# Side-chain replacements in a minibinder against ribonuclease VapC

The starting design is a 92-residue helical minibinder that lays its second helix across the bacterial ribonuclease VapC, with its first and third helices adding contacts at the edges.

Target sequence: MSVLLDTHVWVWWLTARSPLPARERDALDALAGRRDLCLSAISLWEAQMLHSKARLEIPLALADWLEQAADERMLTVLPLDTAVVLALESLPRSFHGDPADRLIVATARSRRMPLATHDAAIRRSRAVPLWKA

Starting design: RKYSEEEAKELIEEVDEFRKARPKIKKKFSGPEKRDQYNRFSRFFLEALSYNVELRRALNGPGDDEELEEIGKESIKEIKKLLKEMKKIVAQ

Structure prediction before any mutation:
Amino acid sequence: MSVLLDTHVWVWWLTARSPLPARERDALDALAGRRDLCLSAISLWEAQMLHSKARLEIPLALADWLEQAADERMLTVLPLDTAVVLALESLPRSFHGDPADRLIVATARSRRMPLATHDAAIRRSRAVPLWKA
Amino acid sequence: RKYSEEEAKELIEEVDEFRKARPKIKKKFSGPEKRDQYNRFSRFFLEALSYNVELRRALNGPGDDEELEEIGKESIKEIKKLLKEMKKIVAQ
């Protein structure tokens, strides 16, 4: 079963000294080896924003980092398509996440895949099944 | 210092050598049967680069900053582990 990464878990998986538990990192490595990892295209945009605000510190040009971090051999980048946009209509009315969070959650809902996230608001929303390592 | 600065600089350089060799490594593992090997190398390499950033910060910091000294020690430990795995993959 494929798993959708939220932006922070994706970055944490690939960086030093992240708060991602070792058990989760190992499980994500195994999923990547089976080609069961997915990333929303919105996360690519968020990485650009974090980098432009000096909140993503990397020792490569952003283009080189994205080429490796979102390499199609490692994970599948899912588009913002009609199904994702329509899934926004099904989000619980109590879920008031920012636009990126809403689109990532909608992507997981439209593809019926669990979301790997540490975001407390997303986890409390029960808007998507949560990935458990 | 709670770690060897000479060893830290050597490890930073070893990771940077993989950065320079990246096009050749990508080419070596271009076949579909080698995708998993390349994916594992790529993940380890990105993590090692991230630790290089942390280790450079620790090296540039004052020697009496306890948190930076622990970051440096941890970074050295993790880079050694990642380099071992990357070298193993590339040797195949």

Helix 2 runs from target Arg73 and Met74, past target Leu14 and Gln68, to the loops bearing target Arg17 and Pro59. All structures and binding effects described here come from computation rather than measurement. Each mutant is compared with the baseline, the best design up to that point. Residues belong to the binder unless marked as the target's.

## Arg43His

Of the baseline and the Arg43His mutant, the baseline is predicted to be by far the better binder. Arg43, in helix 2, lies against target Trp13, Leu14 and Arg25 and forms a salt bridge with target Asp29. The mutant cannot be placed reliably on the target, perhaps because the shorter, mostly neutral histidine cannot sustain that bridge. Arg43 stays.

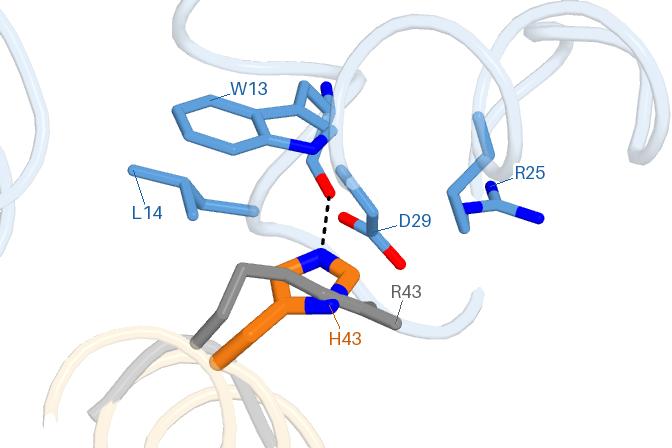
Arg43His, with the old side chain in gray, the new one in orange, and target Trp13, Leu14, Arg25 and Asp29 in blue. In every panel, a dashed line is a polar contact in that particular model; some don't hold up in repeat predictions, and the text doesn't count them.

## Tyr38Asp

With Tyr38Asp, the binder is expected to bind about as before. Tyr38, in helix 2, rests against target Arg73, whereas aspartate makes no lasting contact and the binder sits differently. The ring appears dispensable, although the altered pose complicates the comparison. The baseline is unchanged.

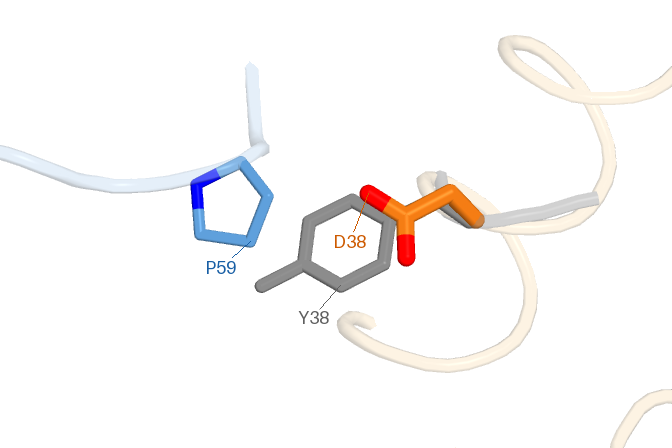
Tyr38Asp, with the old binder laid onto the new pose and target Pro59 drawn.

## Ser42Leu

Predicted binding after Ser42Leu is much stronger. Serine at this helix 2 position only grazes target Gln68, while leucine fits against target Gln68, Asp71 and Met74, probably filling an underused space with nonpolar surface. Nearby, Lys26 moves its salt bridge from target Glu67 to target Asp71, and the backbones of Ser30 and Gly31 gain hydrogen bonds to target Arg73. This mutant becomes the baseline.

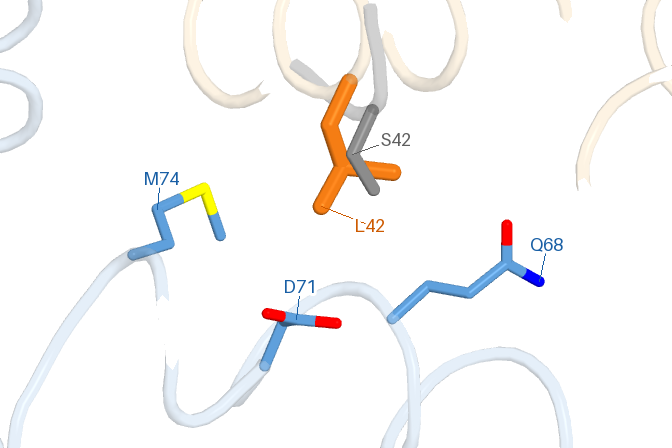
Ser42Leu with target Gln68, Asp71 and Met74.

## Leu46Ile

For binding to the target, Leu46Ile is predicted to be very harmful. Leu46, midway along helix 2, contacts target Leu14, Gln68 and Ala69. Isoleucine no longer reaches target Ala69, and neighboring Glu47 loses its backbone hydrogen bond with target Leu14. Since the two side chains are isomers, shape seems to matter here as well as hydrophobicity. Leu46 stays.

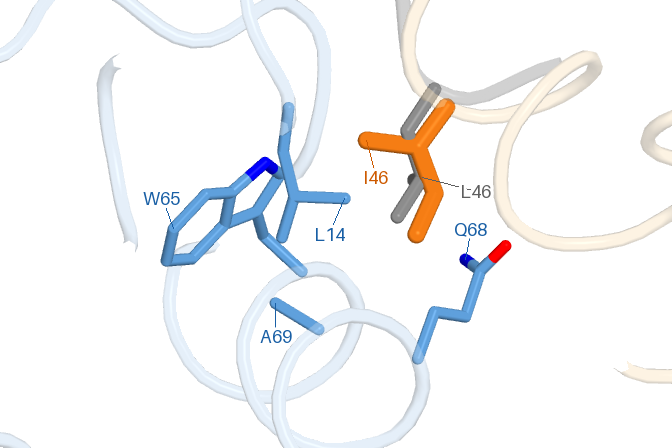
Leu46Ile with target Leu14, Trp65, Gln68 and Ala69.

## Glu47Tyr

Between the baseline and Glu47Tyr, the prediction strongly favors the baseline. Glu47, in helix 2, forms a salt bridge with target Arg25. Tyrosine lies against target Leu14 and Arg25 and hydrogen-bonds to that arginine and to the backbone of target Trp13, but these contacts apparently cannot replace the charge pair. Glu47 is kept.

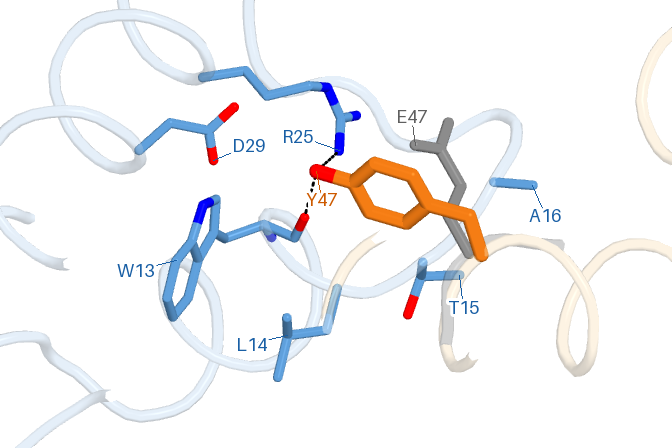
Glu47Tyr with target Trp13, Leu14, Ala16 and Arg25.

## Arg22Lys/Lys26Arg/Phe29Arg/Leu49Val

Carrying Arg22Lys/Lys26Arg/Phe29Arg/Leu49Val, the binder is predicted to bind far less readily. Helix 1 loses the hydrogen bond from position 22 to target Gln68 and the salt bridge from position 26 to target Asp71, and the backbone of residues 29 to 31 releases target Arg73. Val49, in helix 2, still meets target Pro59 and Leu60. The lost polar contacts may be responsible, but no replacement is isolated, and none is kept.

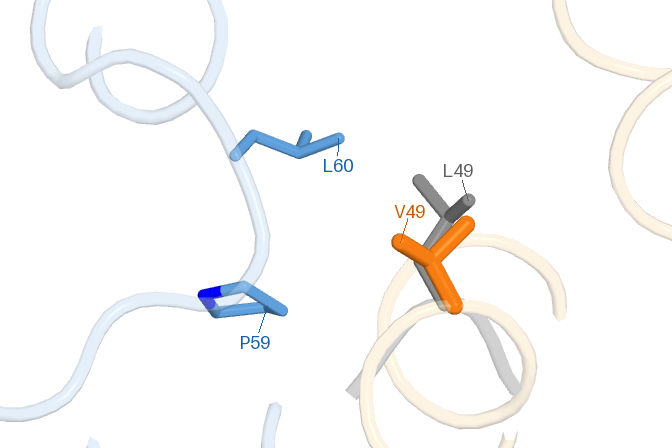
Leu49Val with target Pro59 and Leu60.

## Arg43Ile

Computed binding after Arg43Ile is much weaker. Isoleucine touches target Trp13, Asp29 and Met74, but gives up arginine's salt bridge to target Asp29 and its contacts with target Leu14 and Arg25. Together with the histidine result, this suggests a need for both length and positive charge. The baseline stands.

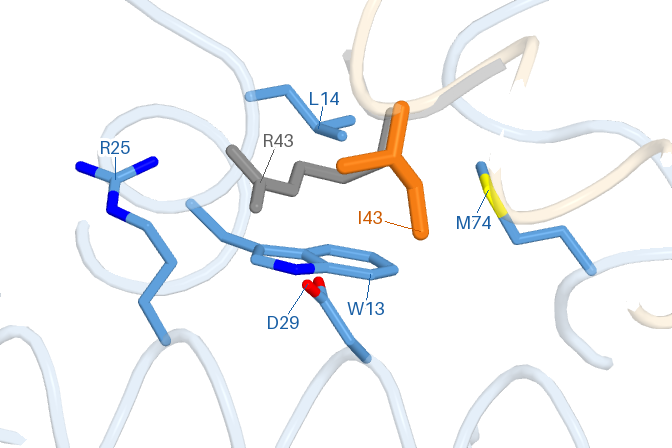
Arg43Ile with target Trp13, Leu14, Arg25, Asp29 and Met74.

## Leu49Phe

Leu49Phe is detrimental to predicted binding. Both side chains lie against target Pro59 and Leu60, but with phenylalanine, Leu46 loses target Ala69 and Val53 loses target Ile58. The bulkier ring may disturb the seating of helix 2, outweighing a new salt bridge from Arg22 to target Asp64. Leu49 stays.

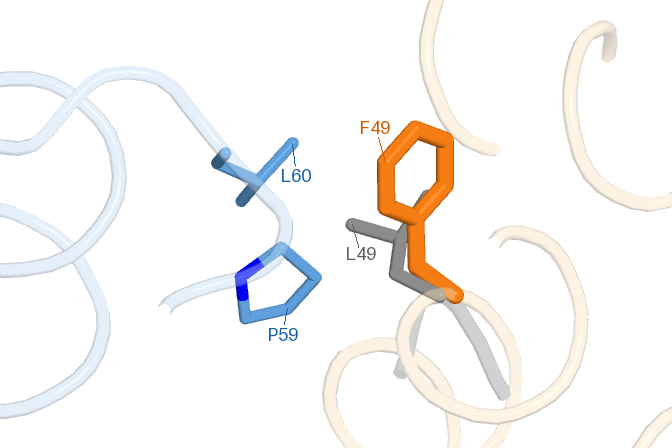
Leu49Phe with target Pro59 and Leu60.

## Arg35Glu

Of the baseline and Arg35Glu, the better predicted binder is the baseline. Binder Arg35, early in helix 2, sits close to the like-charged target Arg35, and glutamate turns that pairing into a salt bridge. However, it loses contact with target Arg73, while Asp36 parts from target Gly33 and Tyr51 loses its hydrogen bond to the backbone of target Arg17. These losses may outweigh the better charge match. Glutamate is not kept.

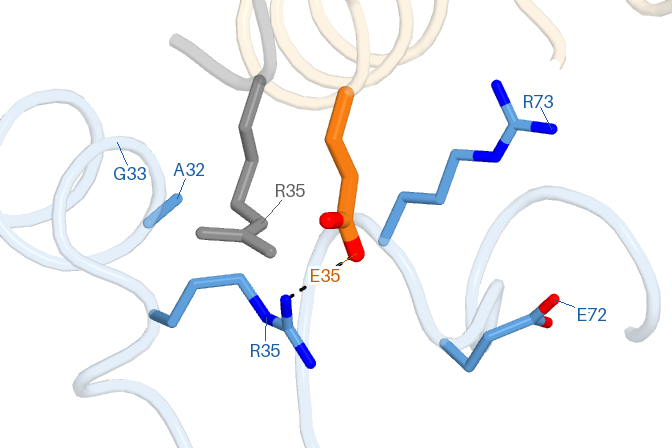
Binder Arg35Glu with target Gly33, Arg35, Glu72 and Arg73.

## Asp16Glu/Phe45Tyr/Asp65Pro/Ile79Leu

With Asp16Glu/Phe45Tyr/Asp65Pro/Ile79Leu, the binder is expected to bind more readily. Position 16 in helix 1 and positions 65 and 79 in helix 3 make no persistent target contact before or after, and either ring at position 45 only brushes target Gln68. Ile71 gains contact with target Arg17, while Arg22 loses its hydrogen bond to target Gln68. The contacts do not explain the gain, and all four replacements enter the baseline together.

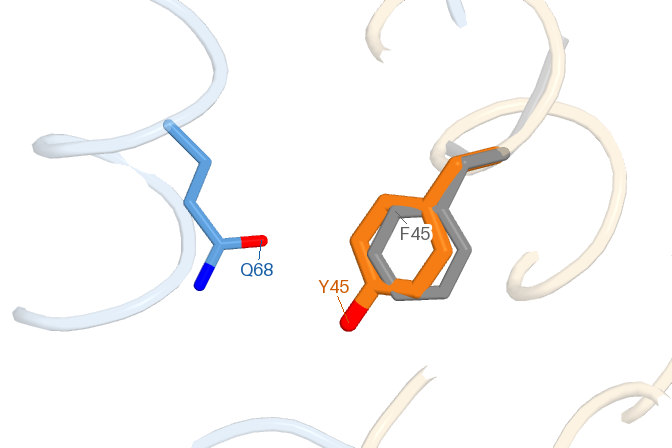
Phe45Tyr with target Gln68.

## Arg40Asn/Arg43Met/Ser50Tyr/Glu54Asp

Predicted binding after Arg40Asn/Arg43Met/Ser50Tyr/Glu54Asp is much weaker, and no dependable bound arrangement emerges. In the baseline's helix 2, Arg40 is peripheral, but Arg43 pairs with target Asp29, Ser50 hydrogen-bonds to the backbone of target Ala16, and Glu54 pairs with target Arg17. Loss of Arg43 and crowding by Tyr50 are plausible causes that cannot be separated here. The baseline stands.

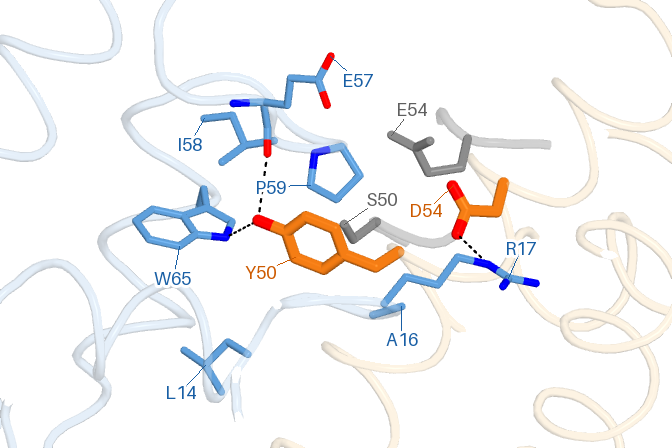
Ser50Tyr and Glu54Asp with target Ala16, Arg17, Glu57 and Pro59.

## Tyr45His

For predicted binding, Tyr45His is of little consequence. Like tyrosine, histidine at this helix 2 position only skims target Gln68, which may explain the tolerance. Elsewhere, Arg57 gains a salt bridge with target Glu57, and Arg43 lies less closely against target Asp29. Tyr45 stays.

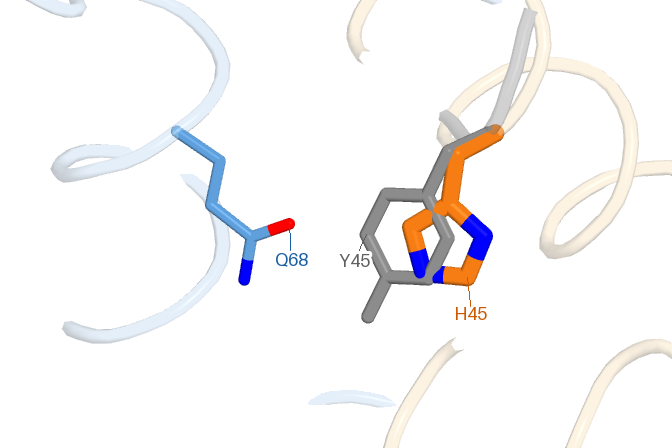
Tyr45His with target Gln68.

## Asn39Arg

Between the baseline and Asn39Arg, the prediction favors the mutant. Asn39, in helix 2, hydrogen-bonds to the backbones of target Ala32 and Arg73 and touches target Met74. Arginine instead stretches across target Ala32, Gly33, Arg73 and Met74, while Tyr38 gains target Arg73 and Arg43 gains target Met74. Broader packing seems to outweigh the lost polar contacts, which include the bridge from Lys26 to target Asp71. This mutant becomes the baseline.

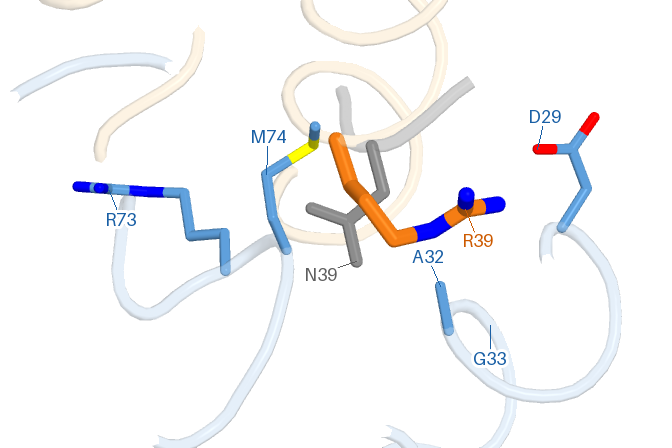
Asn39Arg with target Ala32, Gly33, Arg73 and Met74.

## Arg22Tyr/Arg35Ala/Arg57Lys/Glu70Lys

Bearing Arg22Tyr/Arg35Ala/Arg57Lys/Glu70Lys, the binder is predicted to bind much as before. Tyr22 preserves contact with target Gln68, Lys57 preserves the bridge to target Glu57, and position 70 remains off the interface. Ala35 loses a salt bridge to target Glu72 but removes the like-charge pairing with target Arg35 and still touches target Arg73. These effects may cancel, and the baseline is unchanged.

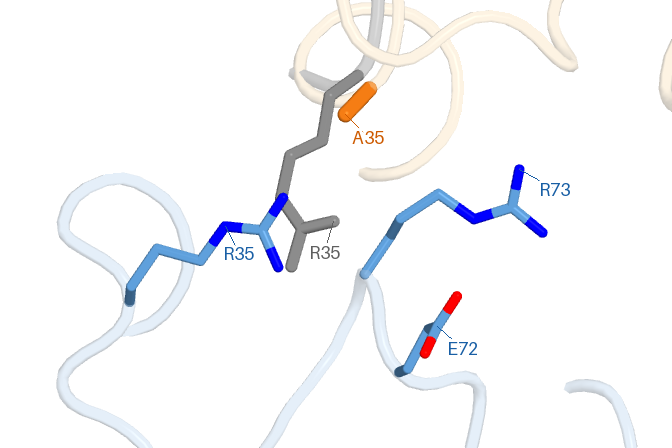
Binder Arg35Ala with target Arg35, Glu72 and Arg73.

## Leu49Ala

Computed binding after Leu49Ala is about the same. Alanine keeps contact with target Pro59 but not target Leu60, while Arg22 gains a salt bridge to target Asp64 and a hydrogen bond to target Gln68. Position 49 appears to tolerate trimming better than added bulk. Leu49 remains in the baseline.

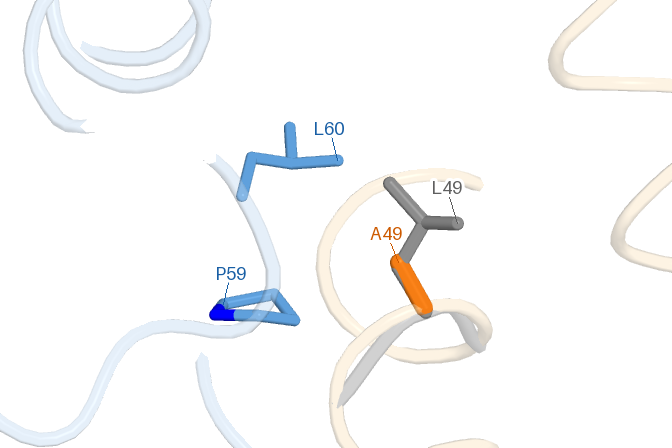
Leu49Ala with target Pro59 and Leu60.

## Arg19Trp/Lys26Glu/Leu42Val/Ser50His

Arg19Trp/Lys26Glu/Leu42Val/Ser50His is predicted to be very harmful to binding. In helix 1, Trp19 gains packing against target Leu60 and Asp64, and Glu26 removes a positive charge near target Arg73. In helix 2, Val42 falls short of target Asp71, and His50 loses serine's packing and hydrogen bond with target Ala16. The helix 2 losses may dominate, though individual effects are unresolved. None is carried forward.

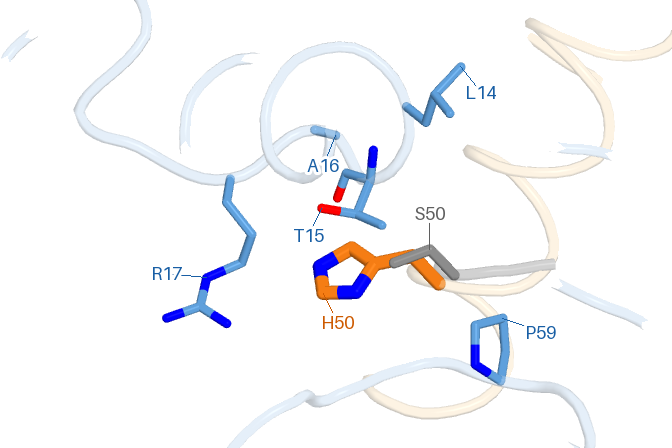
Ser50His with target Thr15, Ala16, Arg17 and Pro59.

## Arg35Lys/Tyr38Asn/Arg43Leu/Glu54Tyr

Of the baseline and Arg35Lys/Tyr38Asn/Arg43Leu/Glu54Tyr, the baseline is by far the better predicted binder. Positions 35, 43 and 54 lose their salt bridges to target Glu72, Asp29 and Arg17, respectively, while Asn38 still touches target Arg73. The result fits a need for Arg43, although the other replacements may contribute. The baseline stands.

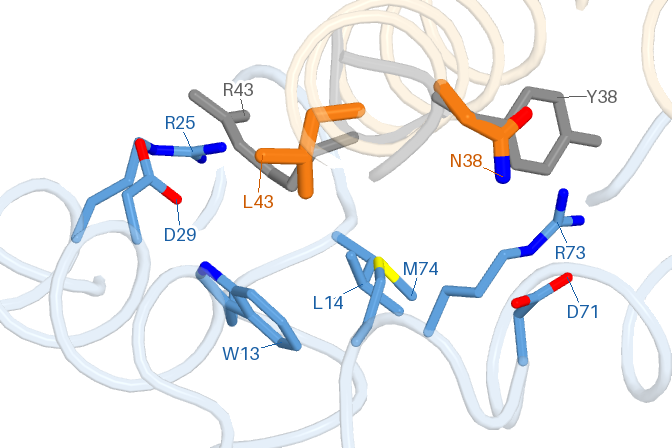
Arg43Leu and Tyr38Asn with target Trp13, Asp29, Arg73 and Met74.

## Tyr51Val

With Tyr51Val, the binder is expected to bind less readily. Tyr51, in helix 2, covers target Ala16 and Arg17, which valine scarcely reaches. Ser50 and Glu54 also lose packing against this loop, suggesting that the ring helps hold it against the helix. Tyr51 stays.

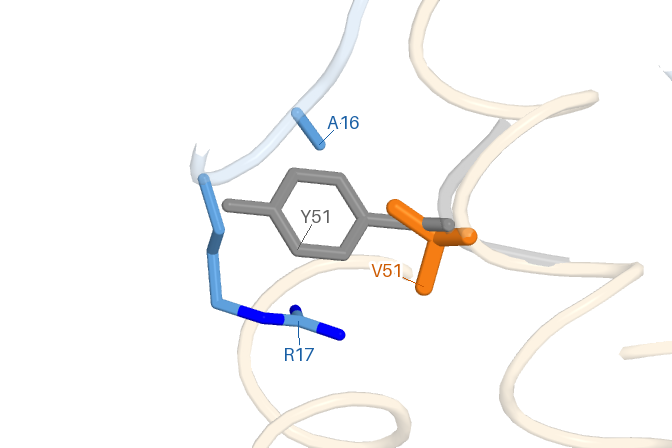
Tyr51Val with target Ala16 and Arg17.

## Arg39His/Leu46Phe/Leu49Pro/Tyr51Phe

Predicted binding after Arg39His/Leu46Phe/Leu49Pro/Tyr51Phe is much weaker. His39 loses target Ala32, Gly33 and Arg73, Phe46 adds target Trp65, and Pro49 and Phe51 keep their predecessors' partners. Proline lacks the amide hydrogen needed within a helix, and the larger Phe46 may crowd the interface, but neither effect is isolated. None is kept.

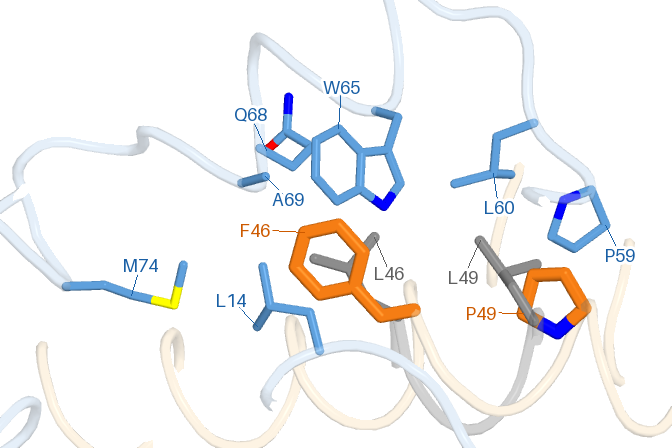
Leu46Phe and Leu49Pro with target Leu14, Pro59, Leu60, Trp65 and Gln68.

## The final design

The best design overall carries Asp16Glu/Asn39Arg/Ser42Leu/Phe45Tyr/Asp65Pro/Ile79Leu. Its interface is modelled with confidence, and its predicted binding is far better than that of the starting design.

Final sequence: RKYSEEEAKELIEEVEEFRKARPKIKKKFSGPEKRDQYRRFLRFYLEALSYNVELRRALNGPGDPEELEEIGKESIKELKKLLKEMKKIVAQ

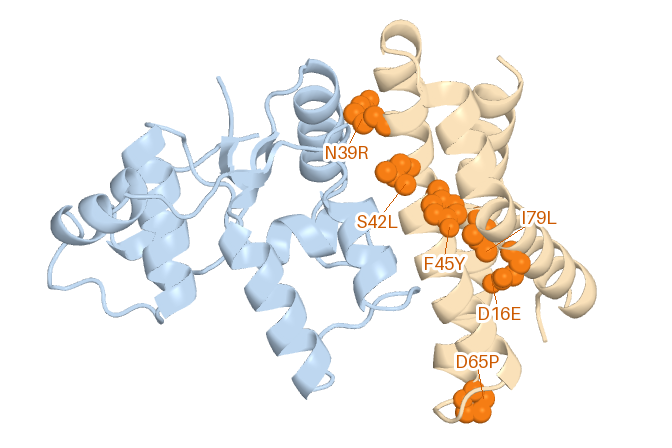
The whole final complex, with the target in pale blue, the binder in pale orange, and side chains that differ from the start as orange spheres.

## What VapC wants from a binder

The predictions favor an interface carried by helix 2. At its center, they prefer leucine at position 42, against target Gln68, Asp71 and Met74, and at position 46, against target Leu14, Gln68 and Ala69. Beside these, they favor arginine at 43 to pair with target Asp29, glutamate at 47 to pair with target Arg25, and the long arginine at 39 to span target Ala32, Gly33, Arg73 and Met74. Tyrosine at 51 suits the loop at target Ala16 and Arg17. A small hydrogen-bonding residue at 50 and an acid at 54 probably suit it too, although both were changed only in combination.

Positions 38 and 45 appear more forgiving, and position 49 accepts alanine. The predictions argue against replacing Arg43, β-branching at 46, removing the charge at 47, aromatic bulk at 49 and a short side chain at 51, and probably against proline within helix 2. They also disfavor glutamate at 35, where a new salt bridge is not enough to improve computed binding.